# Editing a minibinder against a cupin type-2 domain-containing protein

The target, a cupin type-2 domain-containing protein: MSLVKVVKPEGEREVRRGVLGGAEISQATAGARNIYMGVFRVPAGAQSRPHYHEGCESAVYILSGSLEVRWGDALEHVVRLEPRDLVYVPPRETHVLANLSDTEPAEYVVARDSPHEDSVEVPWAVGGPGAQRP

The starting binder, an 88-residue helical miniprotein: SEEEEVRRLIEKARRIMERVVELGEEAKGADDEEFRRIYEEAARLYNEIDAMPSYVVKYPEYYKIYARIFYTMIPLVAEYIKRFIEQQ

The two are predicted to dock like this:
């Protein structure tokens, strides 16, 4: 029987290119069935690869620092994110989070309606059939 | 050693960056045939830098190189889509 679980931060690991993660609520850490929540840090100058999430929605909350979010097949849409901003990312939307600061990390929280941290990295820059989403 | 390998891969990444920046300049004014060749070479180089192992990608020098390549590629991808995907 599942009980209330407290997940404490115990260090960080690279969860995908340019993004560090530590504490999370998932099937693996808490027995979650339907939700995910993770805390992430993007080091100064780092960015994620273009990616999307196949079957889940994501809600992002900016804790500290600043990020640039780009989205679209050519990453043609761009917005600067500041602390306390919220972002909704639908399933299958290719996006990138980038920390353009030379000196300060950025941190954010992501909640998803899936118990796993799932992402699909996109060979975005290839052009032709291989560059499109699978 | 890992340190020697990282230095070597960072130097390789820097050369890739220089070439991609050159290709970005060459793409200005290119007709469709020339642009396609430039784009395909730039995309191949981007994928090469993007495929570097995890022990290199945590270095600030790598992030700066990757960012310069990535931001050079953005307008190239947009132009490729305009010319060859959305062409009228």

The site on the target combines strands, bearing Glu68, Arg70 and Val96, with several loops. These present positively charged Arg17 and Arg49, a stretch from Ala44 to Gln47, and a largely nonpolar segment around Trp124. The binder meets them mainly with helices 2 and 4.

All structures and outcomes here are computed predictions, untested by experiment. Each candidate edits the binder and is compared with the baseline, the best design so far.

1. On helix 4, Tyr71 hydrogen-bonds to target Glu68 and touches Arg70 and Leu100, while Ile74 rests against target Arg70 and Trp124. Does the Tyr71Phe + Ile74Tyr variant lose affinity? Yes, predicted affinity falls sharply, and no reliable bound arrangement emerges. Removing the bonding hydroxyl, crowding position 74, or both could be responsible.

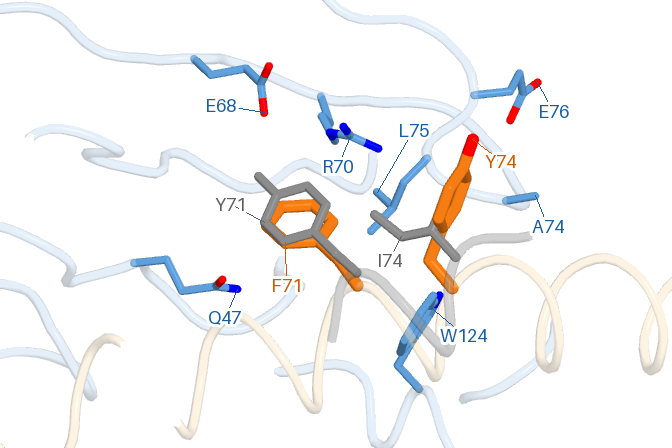
Tyr71Phe + Ile74Tyr, with old side chains gray, new ones orange and target residues blue, including Glu68, Arg70 and Trp124. These views use one predicted model apiece and draw its polar contacts as dashes; the text goes by what most predictions agree on, which may be fewer bonds.

2. Asp50 on helix 2 forms salt bridges with target Arg17 and Arg49, and Tyr80 on helix 4 touches target Gly127. Does Asp50Ile + Tyr80Ala make the binder stickier? No, it is predicted to be less sticky, and its placement is uncertain. Lost charge pairing is a plausible cause, though the edits are not separated.

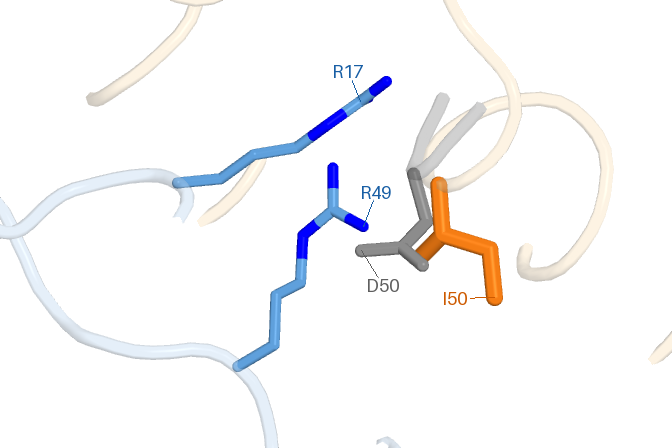
Asp50Ile beside target Arg17 and Arg49.

3. Tyr46 on helix 2 lies against target Trp124 and Ala125, and Tyr71 bonds to target Glu68. What does Tyr46Leu + Tyr71His do to complex formation? It is predicted to be disfavored, with no dependable geometry. Leucine may cover the tryptophan less well, or the shorter histidine may miss the glutamate.

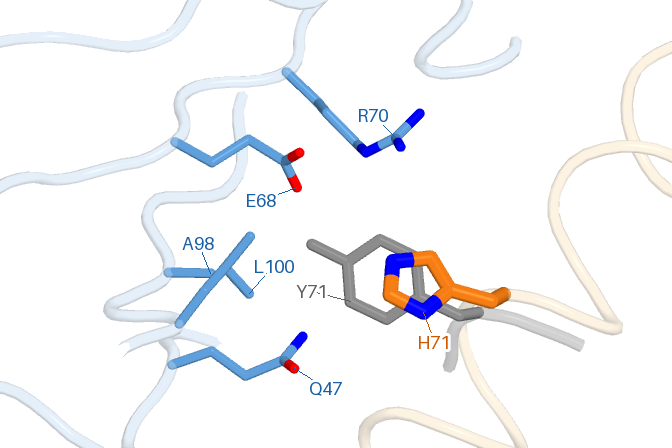
Tyr71His near target Glu68, Arg70 and Leu100.

4. Ile81, late in helix 4, contacts target Asp73 and Ala74. Is Ile81Met a gain, a loss or neutral for binding? Neutral, as modelled, so it is not kept. Methionine holds both contacts and reaches target Pro129, suggesting that extra reach at this edge adds little.

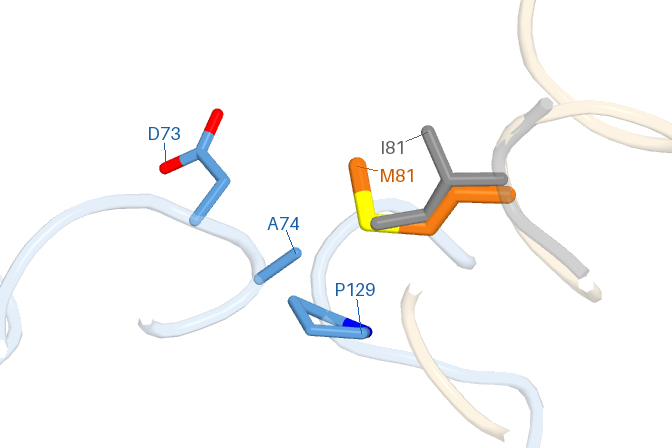
Ile81Met with target Asp73, Ala74 and Pro129.

5. On helix 4, Tyr63 lies over target Gly45 and Ala46, while Phe70 nestles among target Gln47, Pro50, Leu75, Val96 and Trp124. What happens to binding with Tyr63Arg + Phe70His? It is expected to get much weaker, and no convincing complex appears. Polar histidine may suit that mostly nonpolar pocket poorly, but this pair alone cannot assign blame.

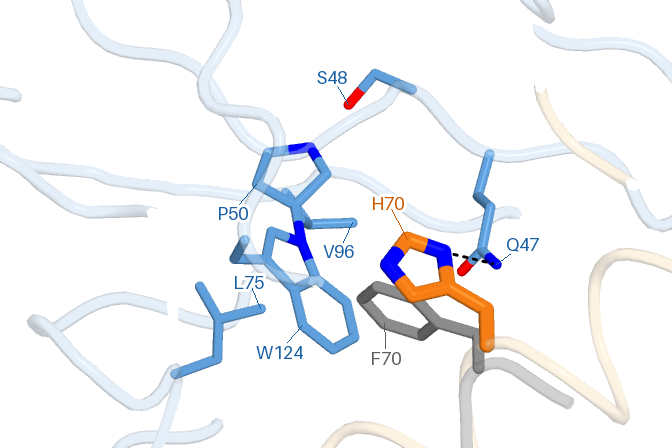
Phe70His among target Gln47, Pro50, Leu75, Val96 and Trp124.

6. Tyr39 on helix 2 hydrogen-bonds to the backbone of target Ala125, and Ala67 on helix 4 grazes target Gln47. How would Tyr39Phe + Ala67Ser change engagement with the target? Predicted engagement is about unchanged, and the baseline stays. Phenylalanine leans on Ala125, perhaps offsetting the lost bond, while serine remains at the fringe of Gln47.

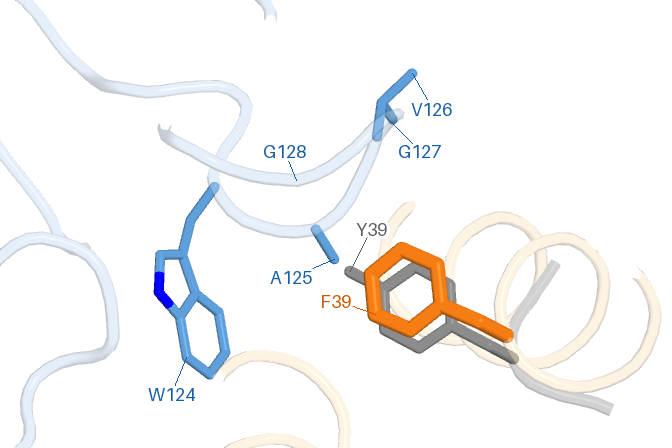
Tyr39Phe beside target Trp124, Ala125 and Val126.

7. Val57 on helix 3 touches target Arg17. Does the Val57Phe variant lose affinity? No, predicted affinity is roughly preserved, and the baseline stands. The ring also meets Arg17, while binder Tyr80 leaves target Gly127. There seems to be room for bulk here, but no reward.

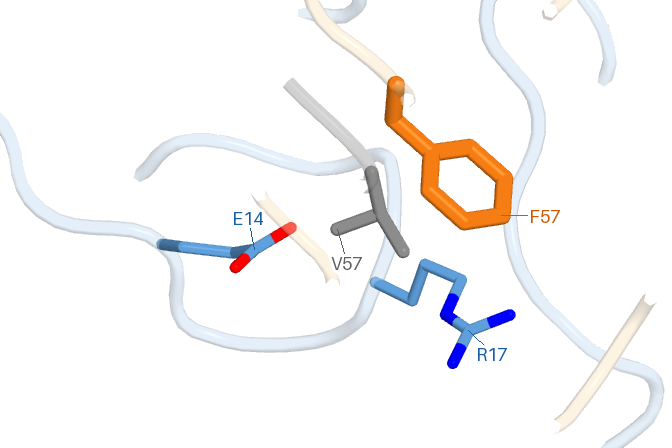
Val57Phe with target Glu14 and Arg17.

8. Binder Asp50 pairs with target Arg17 and Arg49. Does Asp50Leu make the binder stickier? No, it is computed to be less sticky, with no trustworthy placement. This single edit supports the inference that a nonpolar side chain cannot replace an acid beside these arginines.

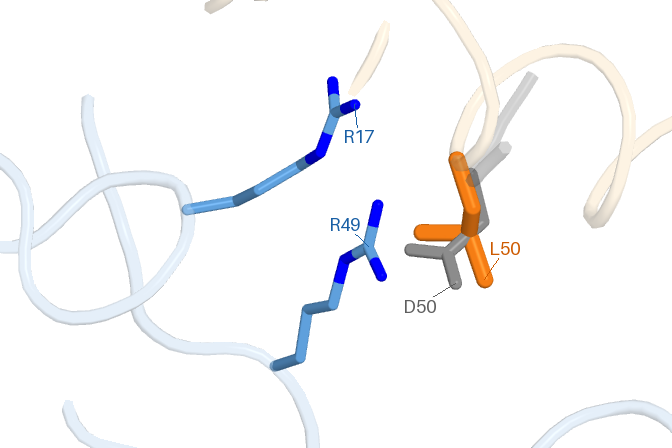
Asp50Leu beside target Arg17 and Arg49.

9. On helix 4, Tyr66 rests against target Gln47, which Ala67 only brushes. How does complex formation fare with Tyr66Glu + Ala67Asp? It is predicted to be strongly disfavored, and the docking is unresolved. Losing the aromatic surface may hurt, as may partly burying new negative charges.

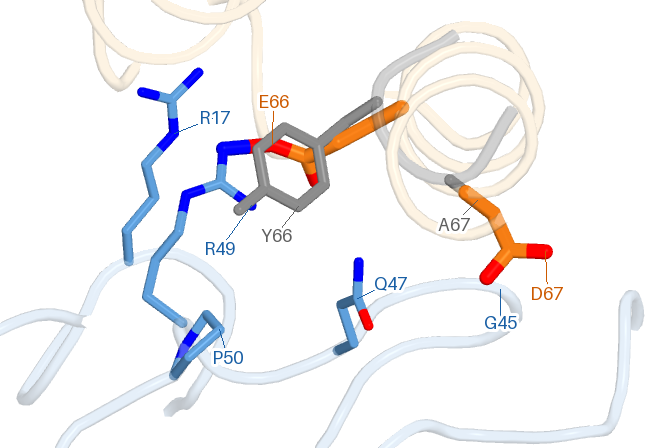
Tyr66Glu + Ala67Asp near target Gln47, Arg49 and Pro50.

10. Tyr62 on helix 4 hydrogen-bonds to target Arg17. Does Tyr62Asp count as gain, loss or neutral? The prediction is neutral, and the edit is left behind. Aspartate finds no lasting partner, and binder Val57 loses Arg17 too. New contacts, including a bond from binder Ser54 to target Glu14, may compensate.

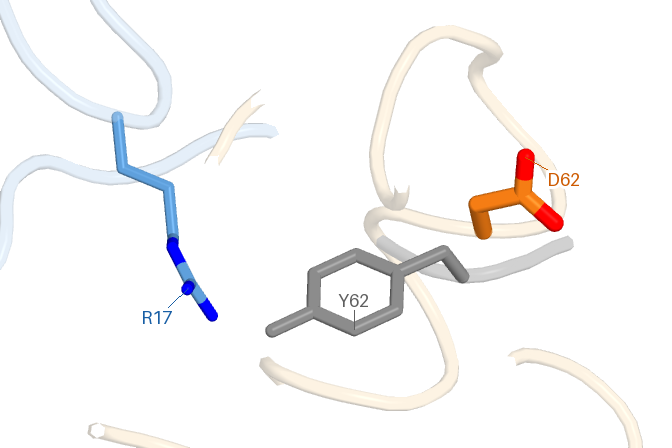
Tyr62Asp with target Arg17.

11. Binder Tyr63 covers target Gly45 and Ala46. What happens to binding if we go with Tyr63Arg alone? Predicted binding improves greatly, and this becomes the baseline. Arginine keeps those contacts and hydrogen-bonds to the backbone of target Ala44, probably because its long side chain can reach a carbonyl oxygen. Elsewhere, binder Asn47 bonds to the backbone of target Trp124, and binder Ser54 to target Glu14. In hindsight, Phe70His is the likely problem in candidate 5.

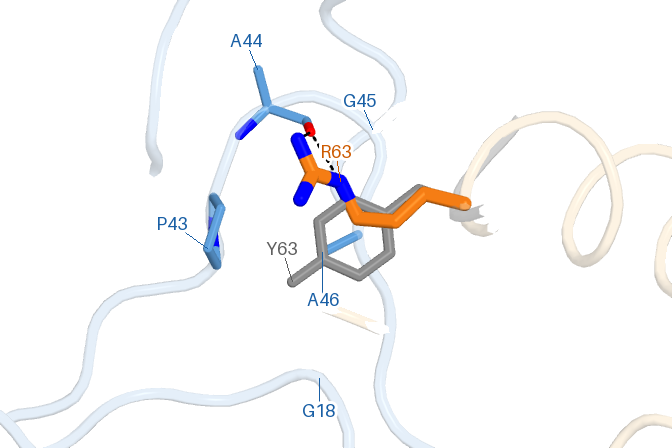
Tyr63Arg beside target Ala44, Gly45 and Ala46.

12. Binder Tyr39 now hydrogen-bonds to target Trp124, Ala125 and Val126, and Tyr71 still bonds to target Glu68. How would Tyr39His + Tyr71Glu change engagement? It greatly weakens modelled engagement. Histidine keeps the backbone bond to Val126 but loses the others, and glutamate makes no stable contact, perhaps repelled by Glu68. Either edit could contribute.

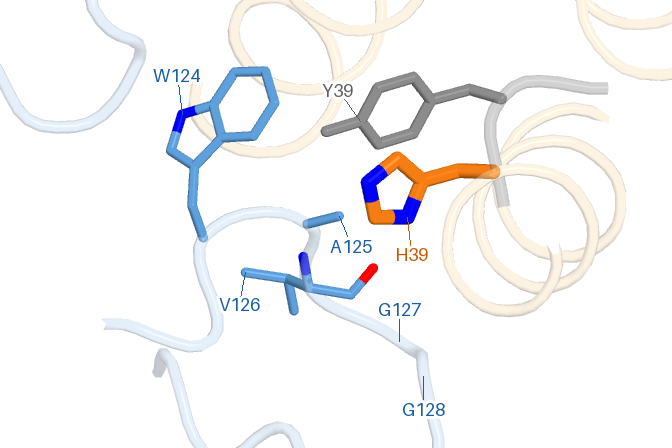
Tyr39His beside target Trp124, Ala125 and Val126.

13. Ala43 on helix 2 sits against target Trp124. Does the Ala43Arg variant lose affinity? Yes, predicted affinity drops. Arginine touches target Ala125 instead, while binder Tyr39 and Asn47 lose their bonds to the backbone of target Ala125 and Trp124, respectively. Its bulk probably disturbs the fit against this loop.

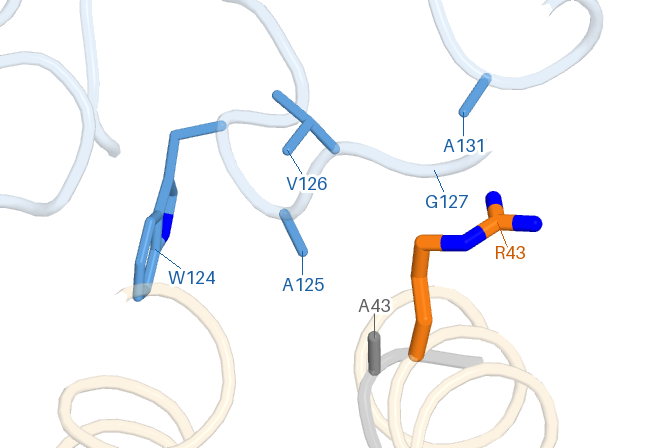
Ala43Arg near target Trp124, Ala125 and Val126.

14. Binder Val57 leans on target Arg17. Does Val57Ala make the binder stickier? No, it is predicted to be less sticky. Alanine scarcely reaches Arg17, and binder Asn47 loses target Trp124. Since phenylalanine is tolerated on the earlier baseline, this position seems to need some minimum bulk.

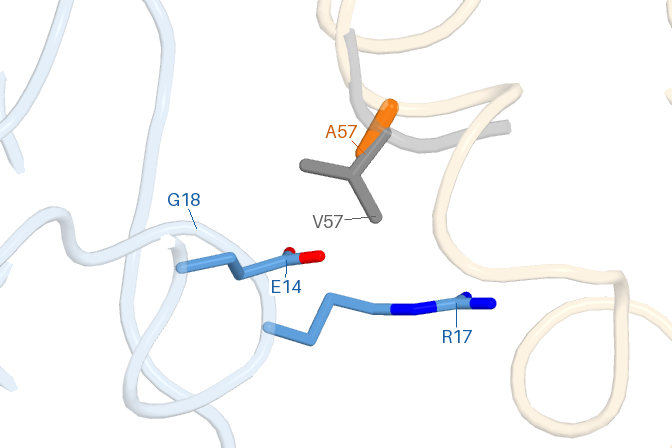
Val57Ala with target Glu14, Arg17 and Gly18.

15. Glu61 on helix 4 has no persistent target partner, whereas Tyr71 engages target Glu68 and Leu100. What does Glu61Lys + Tyr71Asp do to complex formation? It is predicted to be disfavored. Neither new residue holds a target contact. Losing the tyrosine's interactions is the likelier cause, though the charge reversal at 61 may also matter.

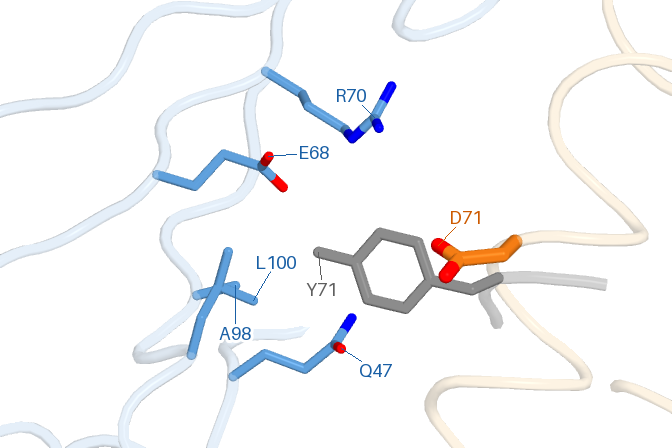
Tyr71Asp near target Glu68, Arg70 and Leu100.

16. Ala51 on helix 2 skims target Arg49, and Phe70 fills the space among target Gln47, Leu75, Val96 and Trp124. Is Ala51Phe + Phe70Met a gain, a loss or neutral? A large predicted loss, with no well-defined complex. Flexible methionine may fill the pocket less well than a flat ring, or the new bulk at 51 may clash.

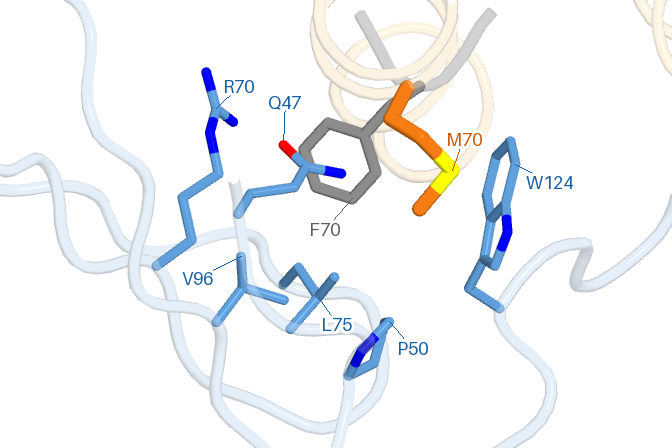
Phe70Met among target Gln47, Leu75, Val96 and Trp124.

17. In this baseline, binder Asp50 forms a salt bridge with target Arg49. What happens to binding with Asp50Asn? It is expected to get weaker. Asparagine hydrogen-bonds to Arg49 and makes backbone bonds with both target arginines, but the salt bridge is gone. Because the shape is so similar, the charge appears to be what counts.

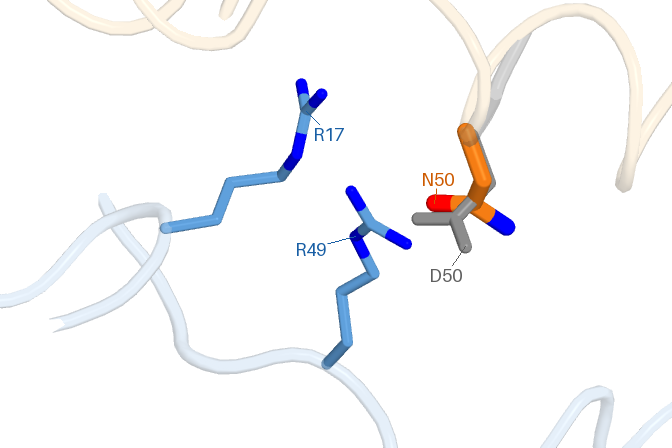
Asp50Asn beside target Arg17 and Arg49.

18. Ile49 on helix 2 just reaches target Arg17, and Ala67 lightly brushes target Gln47. How would Ile49Leu + Ala67Ser change engagement? It strengthens predicted engagement, and both edits join the baseline. The new residues remain marginal contacts, while binder Tyr80 and Ile81 lose target Gly127 and Ala74, respectively. The contacts do not explain the gain, and neither edit is tested alone.

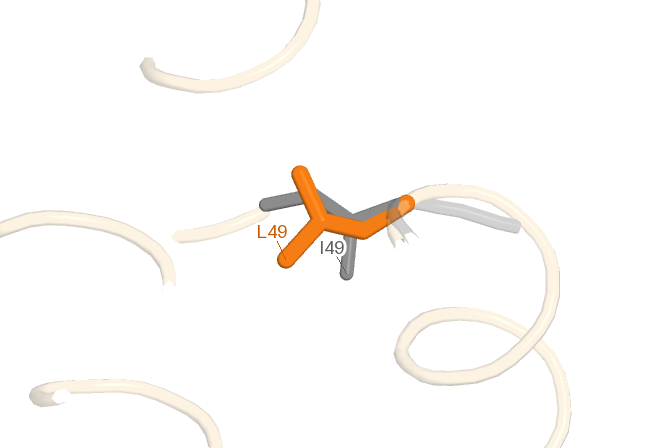
Ile49Leu, with no target residue close enough to be drawn.

19. Binder Tyr71 bonds to target Glu68 and touches Leu100, while Val77 on helix 4 meets target Ala74 and Trp124. Does the Tyr71Trp + Val77Ile variant lose affinity? Yes, much predicted affinity is lost. Tryptophan bonds to target Gln47 instead and lies against Arg70, Ala98 and Leu100, while isoleucine keeps valine's partners. The missing Glu68 bond is a plausible cause, though crowding at 77 cannot be excluded.

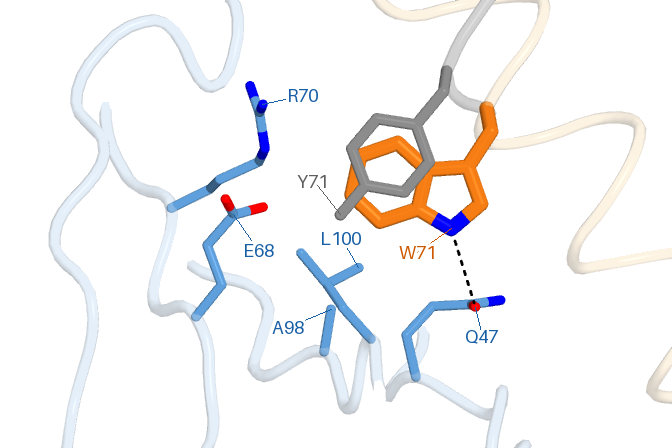
Tyr71Trp among target Gln47, Glu68, Arg70, Ala98 and Leu100.

The best design is candidate 18, which carries Ile49Leu + Tyr63Arg + Ala67Ser. Its interface is modelled with confidence, and it is predicted to bind far better than the starting design.

Its sequence: SEEEEVRRLIEKARRIMERVVELGEEAKGADDEEFRRIYEEAARLYNELDAMPSYVVKYPEYRKIYSRIFYTMIPLVAEYIKRFIEQQ

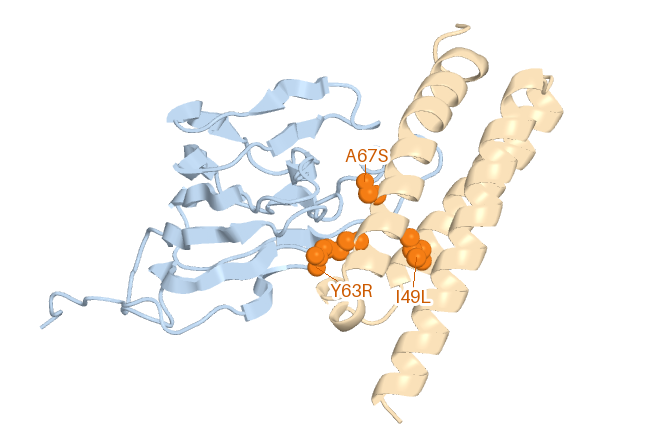
The whole final complex, with the target pale blue, the binder pale orange and the side chains changed by Ile49Leu + Tyr63Arg + Ala67Ser as orange spheres.

What does this target want from a binder? Along helix 4, the predictions favor arginine at 63, the clearest single improvement, reaching the backbone of target Ala44. They also favor phenylalanine at 70, among target Leu75, Val96 and Trp124, and tyrosine at 71, offering a hydroxyl to target Glu68 and a ring to Leu100. Tyrosine at 66 covers target Gln47. Every candidate that replaces one of these three aromatic residues fares worse, although each carries a second edit.

On helices 2 and 3, the predictions favor a negative charge at 50 facing target Arg49, and at least valine's bulk at 57 against target Arg17. A small residue at 43 appears to let binder Tyr39 and Asn47 hydrogen-bond to the target's Trp124 loop, and the Asn47 bond disappears in several poorer candidates. Leucine at 49 and serine at 67 are favored together, for unclear reasons.

The predictions argue against neutralizing binder position 50, placing arginine at 43 or shrinking 57, and less directly against acids at 66, 67 or 71. Larger side chains at 57 and 81 are tolerated, but bring no computed benefit.